Target, a DUF4242 domain-containing protein from Bacteria: MPKFLTFHCEPEKTWEKLEEAYKQLAKETTAVWIRTYYQREKGRRICEWDAPSEESIIVIFKRMCITWEEILSVEEILPMRWR
Starting nanobody, numbered sequentially along its chain: QVQLQESGGGLEQPGGSLRLSCATSGVLDDNLFVGWYRQAPGKQRELVATFLSRRIIVYADFVEGRFTISRDNAKNTVYLQMNGLRPEDTAVYYCHAYKKEEGSSRYDQYWGQGTQVTVSS

Predicted starting complex, target first:
Amino acid sequence: MPKFLTFHCEPEKTWEKLEEAYKQLAKETTAVWIRTYYQREKGRRICEWDAPSEESIIVIFKRMCITWEEILSVEEILPMRWR
Amino acid sequence: QVQLQESGGGLEQPGGSLRLSCATSGVLDDNLFVGWYRQAPGKQRELVATFLSRRIIVYADFVEGRFTISRDNAKNTVYLQMNGLRPEDTAVYYCHAYKKEEGSSRYDQYWGQGTQVTVSS
Repeated sequence: MPKFLTFHCEPEKTWEKLEEAYKQLAKETTAVWIRTYYQREKGRRICEWDAPSEESIIVIFKRMCITWEEILSVEEILPMRWR
Repeated sequence: QVQLQESGGGLEQPGGSLRLSCATSGVLDDNLFVGWYRQAPGKQRELVATFLSRRIIVYADFVEGRFTISRDNAKNTVYLQMNGLRPEDTAVYYCHAYKKEEGSSRYDQYWGQGTQVTVSS
């Protein structure tokens, strides 16, 4: 399954709004949210997805009124390969 | 920069119709995706309808087949035809656009100023 990183800057969103969004994201089955790295003080997030396409992620963002700045198709390189 | 100008809002009776327009300063092509959101007083902004691509359209569940999004590329305009209006459709309706630059992973987003739709009870 292709892997994507999505980049967000939403400094105005409270943790309560984000937590509500995360509860819904965790239920998605077509585009699977893996984890998020959150820089709380600036409202910046990097989200990791396993998804069939960029569009499958975008539909979720639009339904949930999540804005994004960038979406990258990526591959994962893990140090465990050499340990 | 893309500028968005909404029009077509107003007061209507339940069961009535309105057609909202969103004129864009940008070319409606494969890189500009326009949609409609709404926000009622005291409520969170919510998606109404949007293009995700040239061929893919998404509607919110509450639309229930009453609204249709369309576009006229020659006029750089996106429409929301609203039929079967209900008092709960009362809100400010916002046009929103995503633009992805060719060959880029980045998106720019633009909002219009909003147009008021009021459905009397």
No binding measurement stands behind anything below; the structures and the outcomes alike are computed predictions.

### Mutant 1: position 107

The edit is leucine in place of Tyr107, in the nanobody's third CDR loop. It is predicted to be strongly harmful, and the working design stays as it was. Tyr107 hydrogen-bonds to the target's Glu54, packs on Ile58, Trp68 and Ile71, and pairs backbone to backbone with Glu69. For the mutant, the model finds no binding arrangement it can trust. Leucine is greasy enough for the packing but has no hydroxyl for Glu54, which probably contributes to the loss.

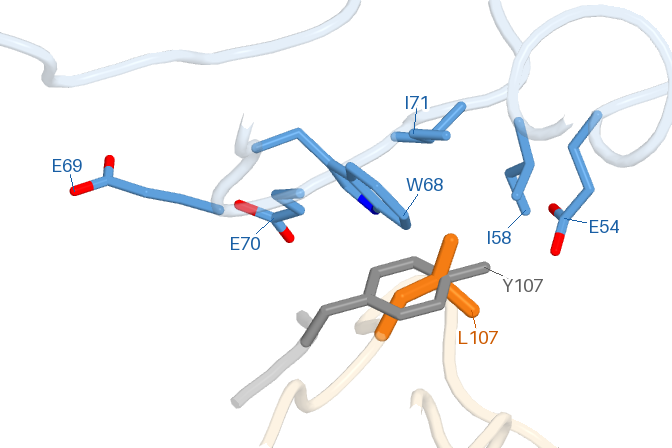
Leucine in place of Tyr107, with the old side chain in gray, the new one in orange and target residues including Glu54, Ile58, Trp68 and Ile71 in blue. These views use one predicted model apiece and draw its polar contacts as dashes; a bond that most other predictions lack is treated as absent in the text.

### Mutant 2: positions 50 and 98

Two edits come together: serine in place of Thr50, in the second CDR loop, and tryptophan in place of Tyr98, in the third. The pair is predicted to be harmful, so neither is kept. In the working design both residues sit against the target's Lys62, Thr50 with a hydrogen bond as well as packing. The mutant has no reliably modelled interface. Serine keeps a hydroxyl, and tryptophan is aromatic but bulkier than tyrosine, so size may matter here; the pair cannot show which edit does the damage.

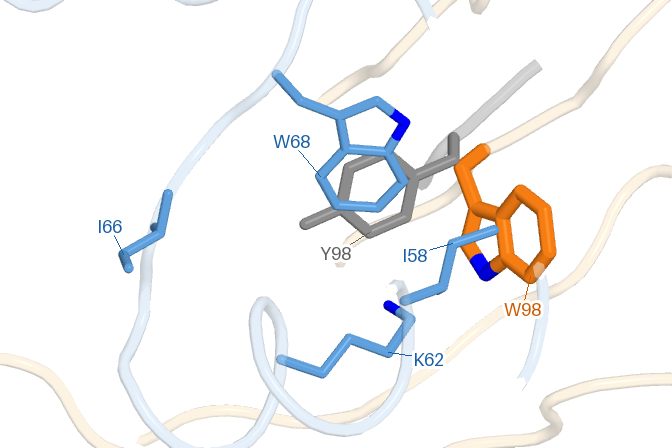
Tryptophan in place of Tyr98, drawn with the target's Ile58, Lys62, Ile66 and Trp68.

### Mutant 3: positions 50 and 107

Valine in place of Thr50 joins leucine in place of Tyr107. Strong harm is predicted, and the working design is unchanged. Thr50 touches and hydrogen-bonds to Lys62; Tyr107 reaches Glu54 and the greasy patch of Ile58, Trp68 and Ile71. Both new side chains are nonpolar and give up a hydroxyl, a plausible cost beside charged Lys62 and Glu54. Leucine at 107 is already strongly harmful alone, so valine's own share stays unknown.

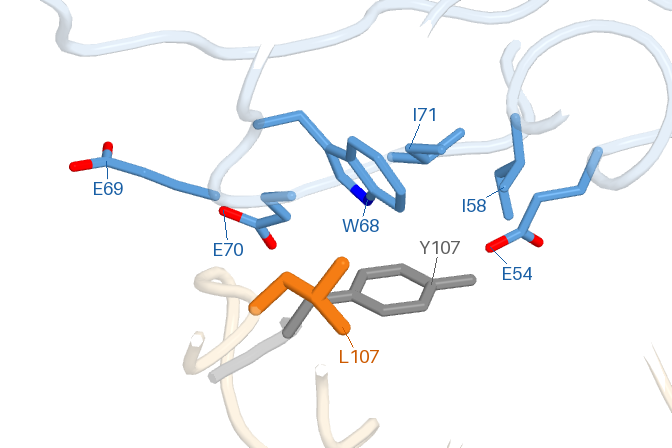
Leucine in place of Tyr107, laid onto the earlier design's pose, with the target's Glu54, Ile58, Trp68 and Ile71.

### Mutant 4: positions 51 and 107

Here glutamate replaces Phe51, in the second CDR loop, and asparagine replaces Tyr107. This mutant is predicted to be harmful and is dropped. Phe51 makes only slight contact with Lys62, whereas Tyr107 is among the most connected residues of the interface. Asparagine is polar but small and not aromatic, so it probably cannot replace tyrosine's packing on Ile58, Trp68 and Ile71. With no dependable pose and two edits at once, that remains a suspicion.

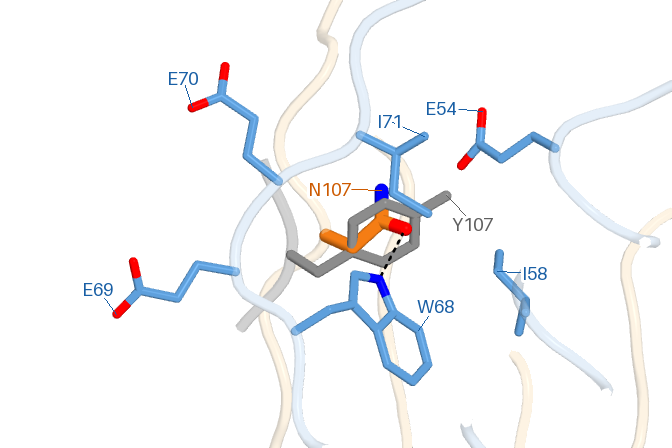
Asparagine in place of Tyr107, with the target's Glu54, Ile58, Trp68 and Ile71.

### Mutant 5: positions 105 and 107

Arginine in place of Ser105, in the third CDR loop, is paired with leucine in place of Tyr107. The prediction is strongly harmful, and the working design carries on untouched. Ser105 hydrogen-bonds to the target's Glu70, packs on Glu70 and Leu72, and pairs through its backbone with Ile71. Arginine's positive charge could in principle suit Glu70, but it is far larger than serine. Since leucine at 107 is strongly harmful alone, arginine's effect cannot be read from this pair.

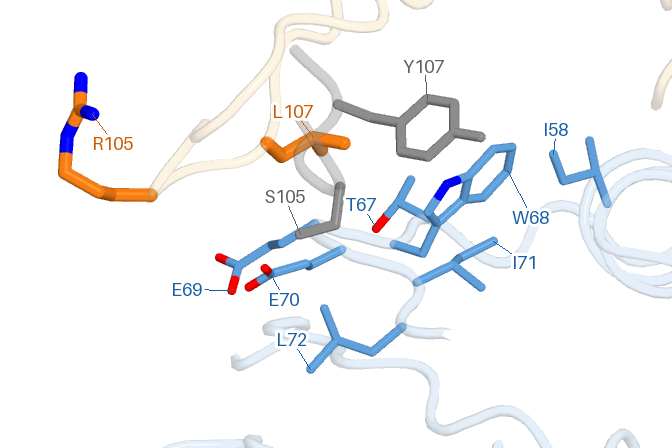
Arginine in place of Ser105 and leucine in place of Tyr107, laid onto the earlier design's pose, with target residues including Trp68, Glu70, Ile71 and Leu72.

### Mutant 6: position 105

Alanine in place of Ser105 is a single, small edit. It is predicted to be harmful and is not carried forward. What changes chemically is the loss of one hydroxyl, and with it any side-chain hydrogen bond to Glu70. That may be part of the cost, but the model settles on no pose for the mutant, so the contacts do not fully explain why so modest an edit matters.

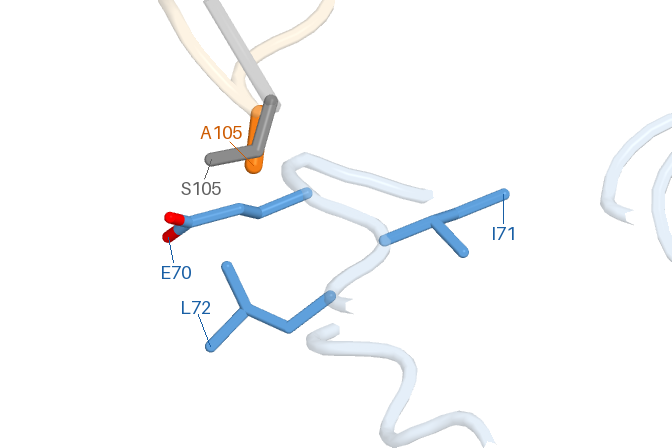
Alanine in place of Ser105, with the target's Glu70, Ile71 and Leu72.

### Mutant 7: positions 105 and 107

Isoleucine replaces Ser105 while phenylalanine replaces Tyr107. Together they are predicted to be harmful, and the working design stands. Phenylalanine keeps the aromatic ring that could pack on Ile58, Trp68 and Ile71 but lacks the hydroxyl for Glu54. Isoleucine likewise cannot hydrogen-bond to Glu70 through its side chain. Lost polar contacts are a reasonable inference, though the two edits cannot be separated.

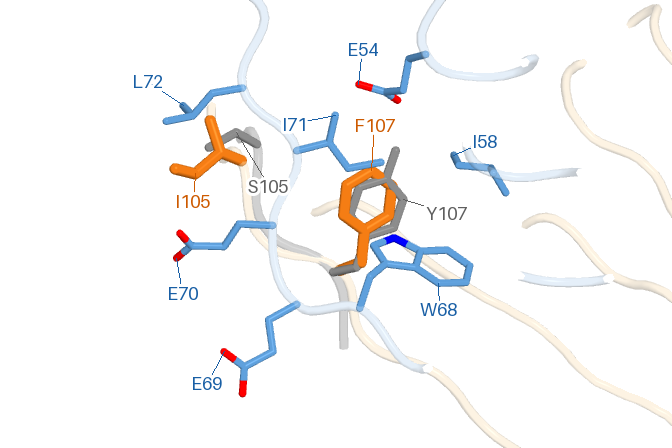
Isoleucine in place of Ser105 and phenylalanine in place of Tyr107, with target residues including Glu54, Trp68, Glu70 and Ile71.

### Mutant 8: positions 98 and 105

The edits are isoleucine in place of Tyr98 and methionine in place of Ser105. Strong harm is predicted, and both are discarded. Tyr98 packs on Lys62, while Ser105 bonds to Glu70 and Ile71 and touches Leu72. Both replacements are nonpolar, which probably suits the charged Lys62 and Glu70 poorly. No usable pose emerges, and the harm cannot be assigned to either one.

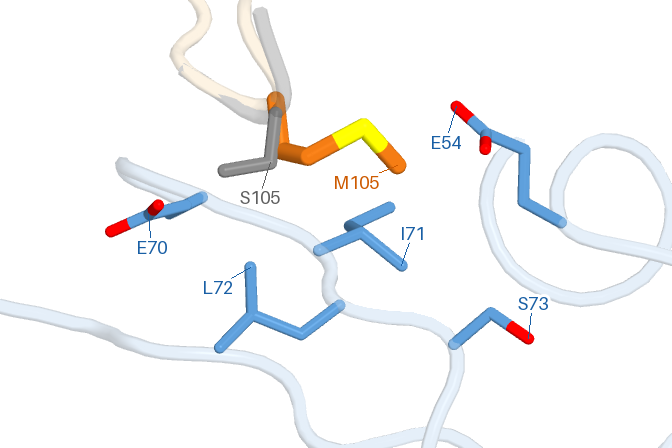
Methionine in place of Ser105, with target residues including Glu70, Ile71 and Leu72.

### Mutant 9: positions 58 and 98

Serine in place of Val58, in the second CDR loop, comes with arginine in place of Tyr98. This mutant is predicted to be strongly harmful and goes no further. Val58 packs on the target's Val59, a greasy match that small, polar serine would weaken. Arginine brings a positive charge towards Lys62, which is also positive, so repulsion is likely. Either edit could be at fault, or both.

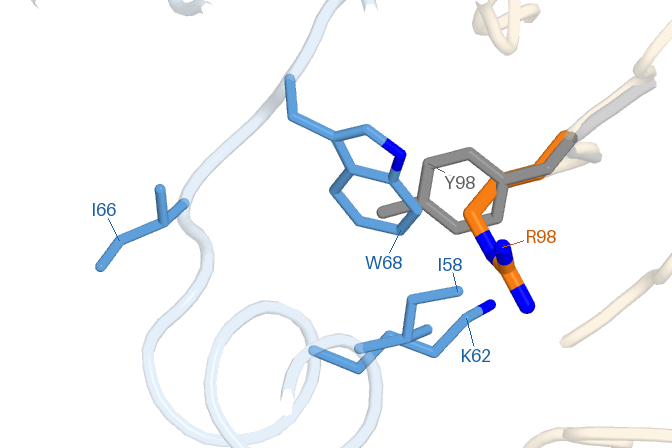
Arginine in place of Tyr98, laid onto the earlier design's pose, with the target's Ile58, Lys62, Ile66 and Trp68.

### Mutant 10: position 109

Tyrosine in place of Gln109, near the end of the third CDR loop, is the only edit. It is predicted to be harmful, and Gln109 stays. That glutamine's side chain hydrogen-bonds to the backbone of the target's Trp68. Tyrosine could also form hydrogen bonds, but it is considerably larger and may not be accommodated here. The model offers no firm pose to confirm this.

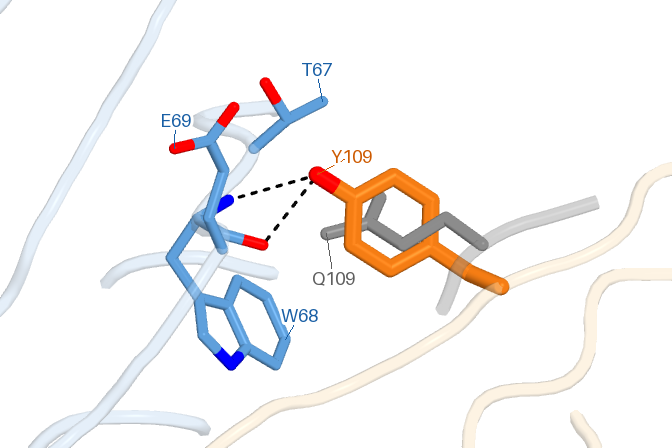
Tyrosine in place of Gln109, with the target's Thr67, Trp68 and Glu69.

### Mutant 11: position 109

Histidine now takes the place of Gln109. The edit is predicted to be helpful, and it becomes part of the working design. His109 keeps the side-chain hydrogen bond to the backbone of Trp68 and adds packing on Thr67 and Trp68. A modest ring that is both polar and aromatic seems to suit this spot. Elsewhere Tyr37 and His96 gain hydrogen bonds to Lys62, while Leu52 loses its packing on Lys62 and Ser105 its packing on Leu72.

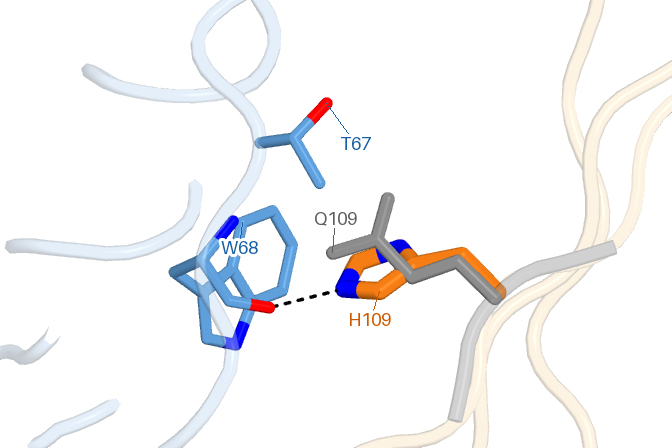
Histidine in place of Gln109, with the target's Thr67 and Trp68.

### Mutant 12: positions 50 and 109

Glutamate in place of Thr50 is combined with leucine in place of the new His109. The result is predicted to be strongly harmful, so Thr50 and His109 both remain. Glu50 does form a salt bridge with Lys62, as opposite charges should. Leu109 still packs on Thr67 and Trp68 but, being nonpolar, loses the hydrogen bond to Trp68's backbone. Tyr37 also lets go of Lys62, and Leu47 of Arg63. These losses may outweigh the new salt bridge, but the edits are not isolated.

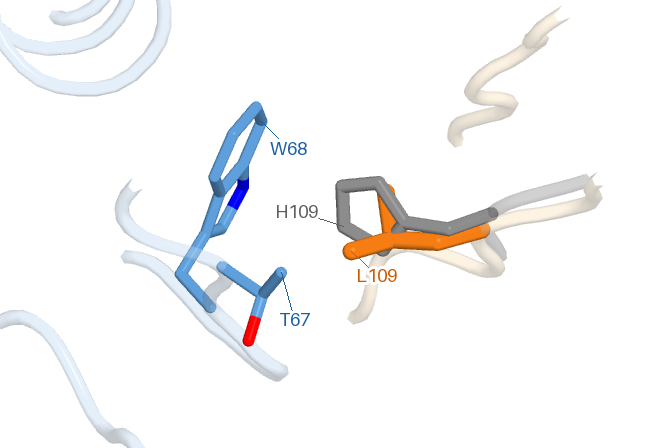
Leucine in place of His109, with the target's Thr67 and Trp68.

### Mutant 13: positions 98 and 107

Arginine replaces Tyr98 and glutamate replaces Tyr107. Strong harm is again the prediction, and the working design keeps both tyrosines. Tyr98 now packs on Ile58, Lys62 and Trp68; Tyr107 holds its original contacts. Each edit sets like charge against like, arginine near Lys62 and glutamate near Glu54, so repulsion is the likely reason. How much each contributes is unknown.

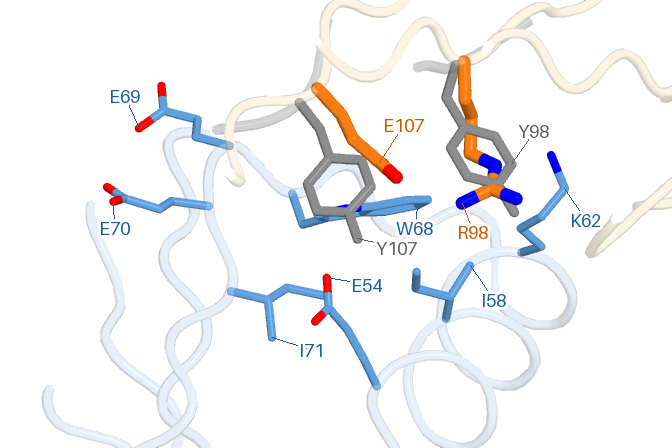
Arginine in place of Tyr98 and glutamate in place of Tyr107, laid onto the earlier design's pose, with target residues including Glu54, Ile58, Lys62 and Trp68.

### Mutant 14: position 105

The edit is glycine in place of Ser105. It is predicted to be harmless, neither better nor worse to any clear degree, and serine is retained. Gly105 loses the hydrogen bond to and packing on Glu70, and neighbouring Arg106 loses its salt bridge with the same residue. The backbone pairing with Ile71 survives, which may be why the mutant holds up. Why alanine fares worse in the earlier working design is not explained by the contacts.

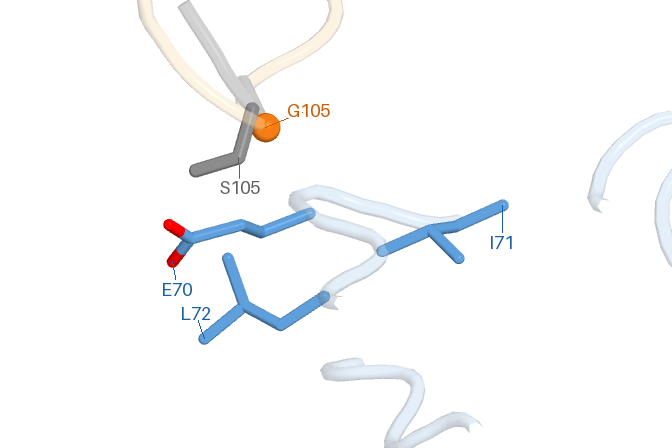
Glycine in place of Ser105, with the target's Glu70, Ile71 and Leu72.

### Mutant 15: positions 54 and 56

Serine in place of Arg54 and arginine in place of Ile56 both fall in the second CDR loop. The pair is predicted to be helpful and is carried forward. Neither original residue holds a steady contact with the target. Arg56 now forms a salt bridge with Glu55, and Leu52 packs on Glu55 too. Opposite charges make Arg56 the likelier source of the gain, but Ser54, without a steady contact here, is not tested separately.

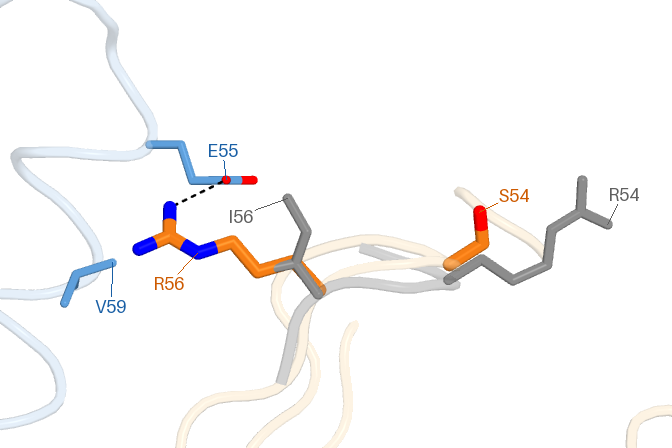
Serine in place of Arg54 and arginine in place of Ile56, with the target's Glu55 and Val59.

### Mutant 16: position 106

Aspartate in place of Arg106, in the third CDR loop, reverses a charge. It is predicted to be strongly harmful, and arginine stays. Arg106 packs on Glu70 and forms a salt bridge with it; aspartate would bring negative charge to a negative residue. Because the glycine mutant at 105 tolerates losing that salt bridge, repulsion is a likelier culprit than the missing bond alone.

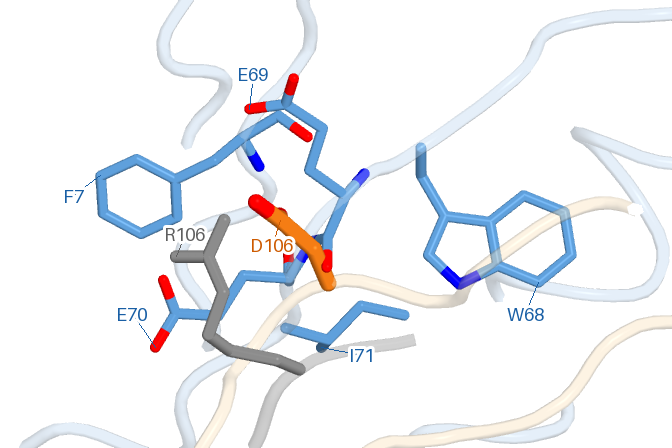
Aspartate in place of Arg106, laid onto the earlier design's pose, with target residues including Trp68, Glu69, Glu70 and Ile71.

### Mutant 17: positions 52 and 105

Phenylalanine in place of Leu52, in the second CDR loop, accompanies valine in place of Ser105. Strong harm is predicted, and neither edit is kept. Yet Phe52 retains the packing on Glu55 and Val59 and adds Ile58, while Val105 keeps its backbone pairing with Ile71, packs on Glu70 and gains Leu72. Only the hydrogen bond to Glu70 disappears, and glycine does without that harmlessly. The contacts leave this result unexplained.

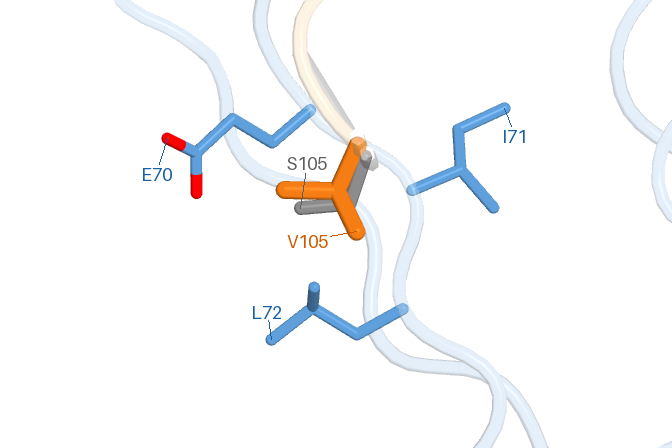
Valine in place of Ser105, with the target's Glu70, Ile71 and Leu72.

### Mutant 18: positions 31 and 98

Arginine in place of Asn31, in the first CDR loop, is joined by aspartate in place of Tyr98. The mutant is predicted to be helpful and becomes the working design. Asp98 swaps tyrosine's packing on Ile58 and Lys62 for a salt bridge with Lys62, and still packs on Trp68. Leu52 regains Lys62, although Tyr37 and His96 lose their hydrogen bonds to it. The opposite charge at 98 is the likely benefit; Arg31 makes no steady contact, but its share is not isolated.

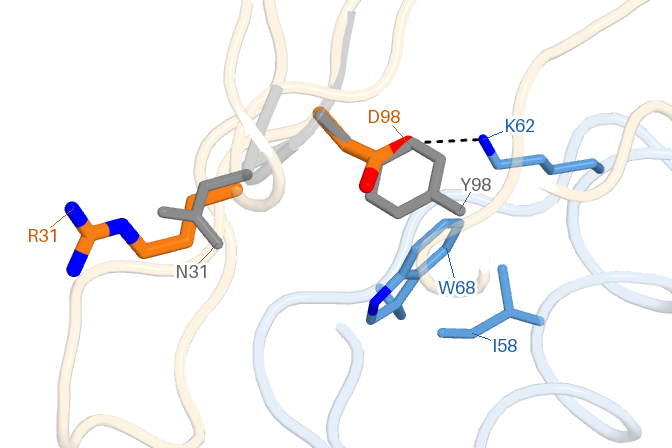
Arginine in place of Asn31 and aspartate in place of Tyr98, with the target's Ile58, Lys62 and Trp68.

### The best design

This last mutant is the best design overall, predicted to be far better than the start. It carries Arg31, Ser54, Arg56, Asp98 and His109.

Final nanobody: QVQLQESGGGLEQPGGSLRLSCATSGVLDDRLFVGWYRQAPGKQRELVATFLSSRRIVYADFVEGRFTISRDNAKNTVYLQMNGLRPEDTAVYYCHADKKEEGSSRYDHYWGQGTQVTVSS

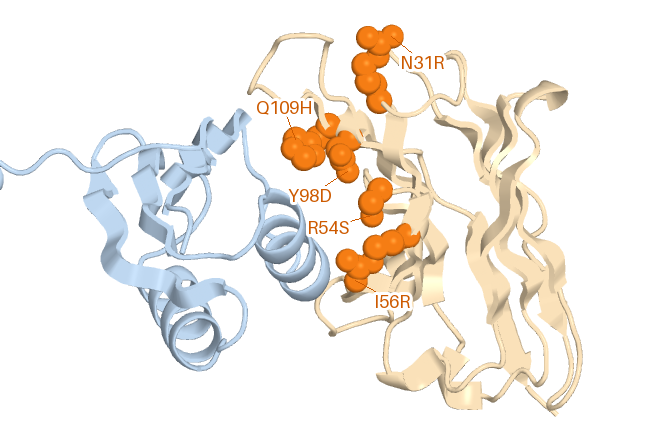
The whole final complex, target in pale blue and nanobody in pale orange, with the side chains that differ from the start as orange spheres.

### What this target wants from a binder

The predictions favor a third CDR loop that combines polar, charged and aromatic side chains. Position 107 wants tyrosine, which serves Glu54 and the greasy patch of Ile58, Trp68 and Ile71 at once. Leucine fails there alone; asparagine, phenylalanine and glutamate fail only in company, so the case against them is less certain. Position 109 favors histidine over glutamine, with tyrosine harmful and leucine doubtful.

Charge should oppose charge. Arginine suits position 106, facing Glu70, and probably position 56, facing Glu55. Aspartate at 98 appears to suit Lys62, whereas arginine there appears in two strongly harmful pairs. A matched charge is no guarantee, however: glutamate at 50 gains a salt bridge with Lys62 in a mutant that still does badly.

Position 105 is best kept small, as serine or glycine, and able to pair through its backbone with Ile71. Alanine's harm is a caution that size is not the whole story, and the larger residues are tried only alongside other edits. In the second CDR loop, Thr50, Leu52 and Val58 are sensible to keep, since every mutant that changes one of them is predicted to be harmful, though none of those edits is tested alone.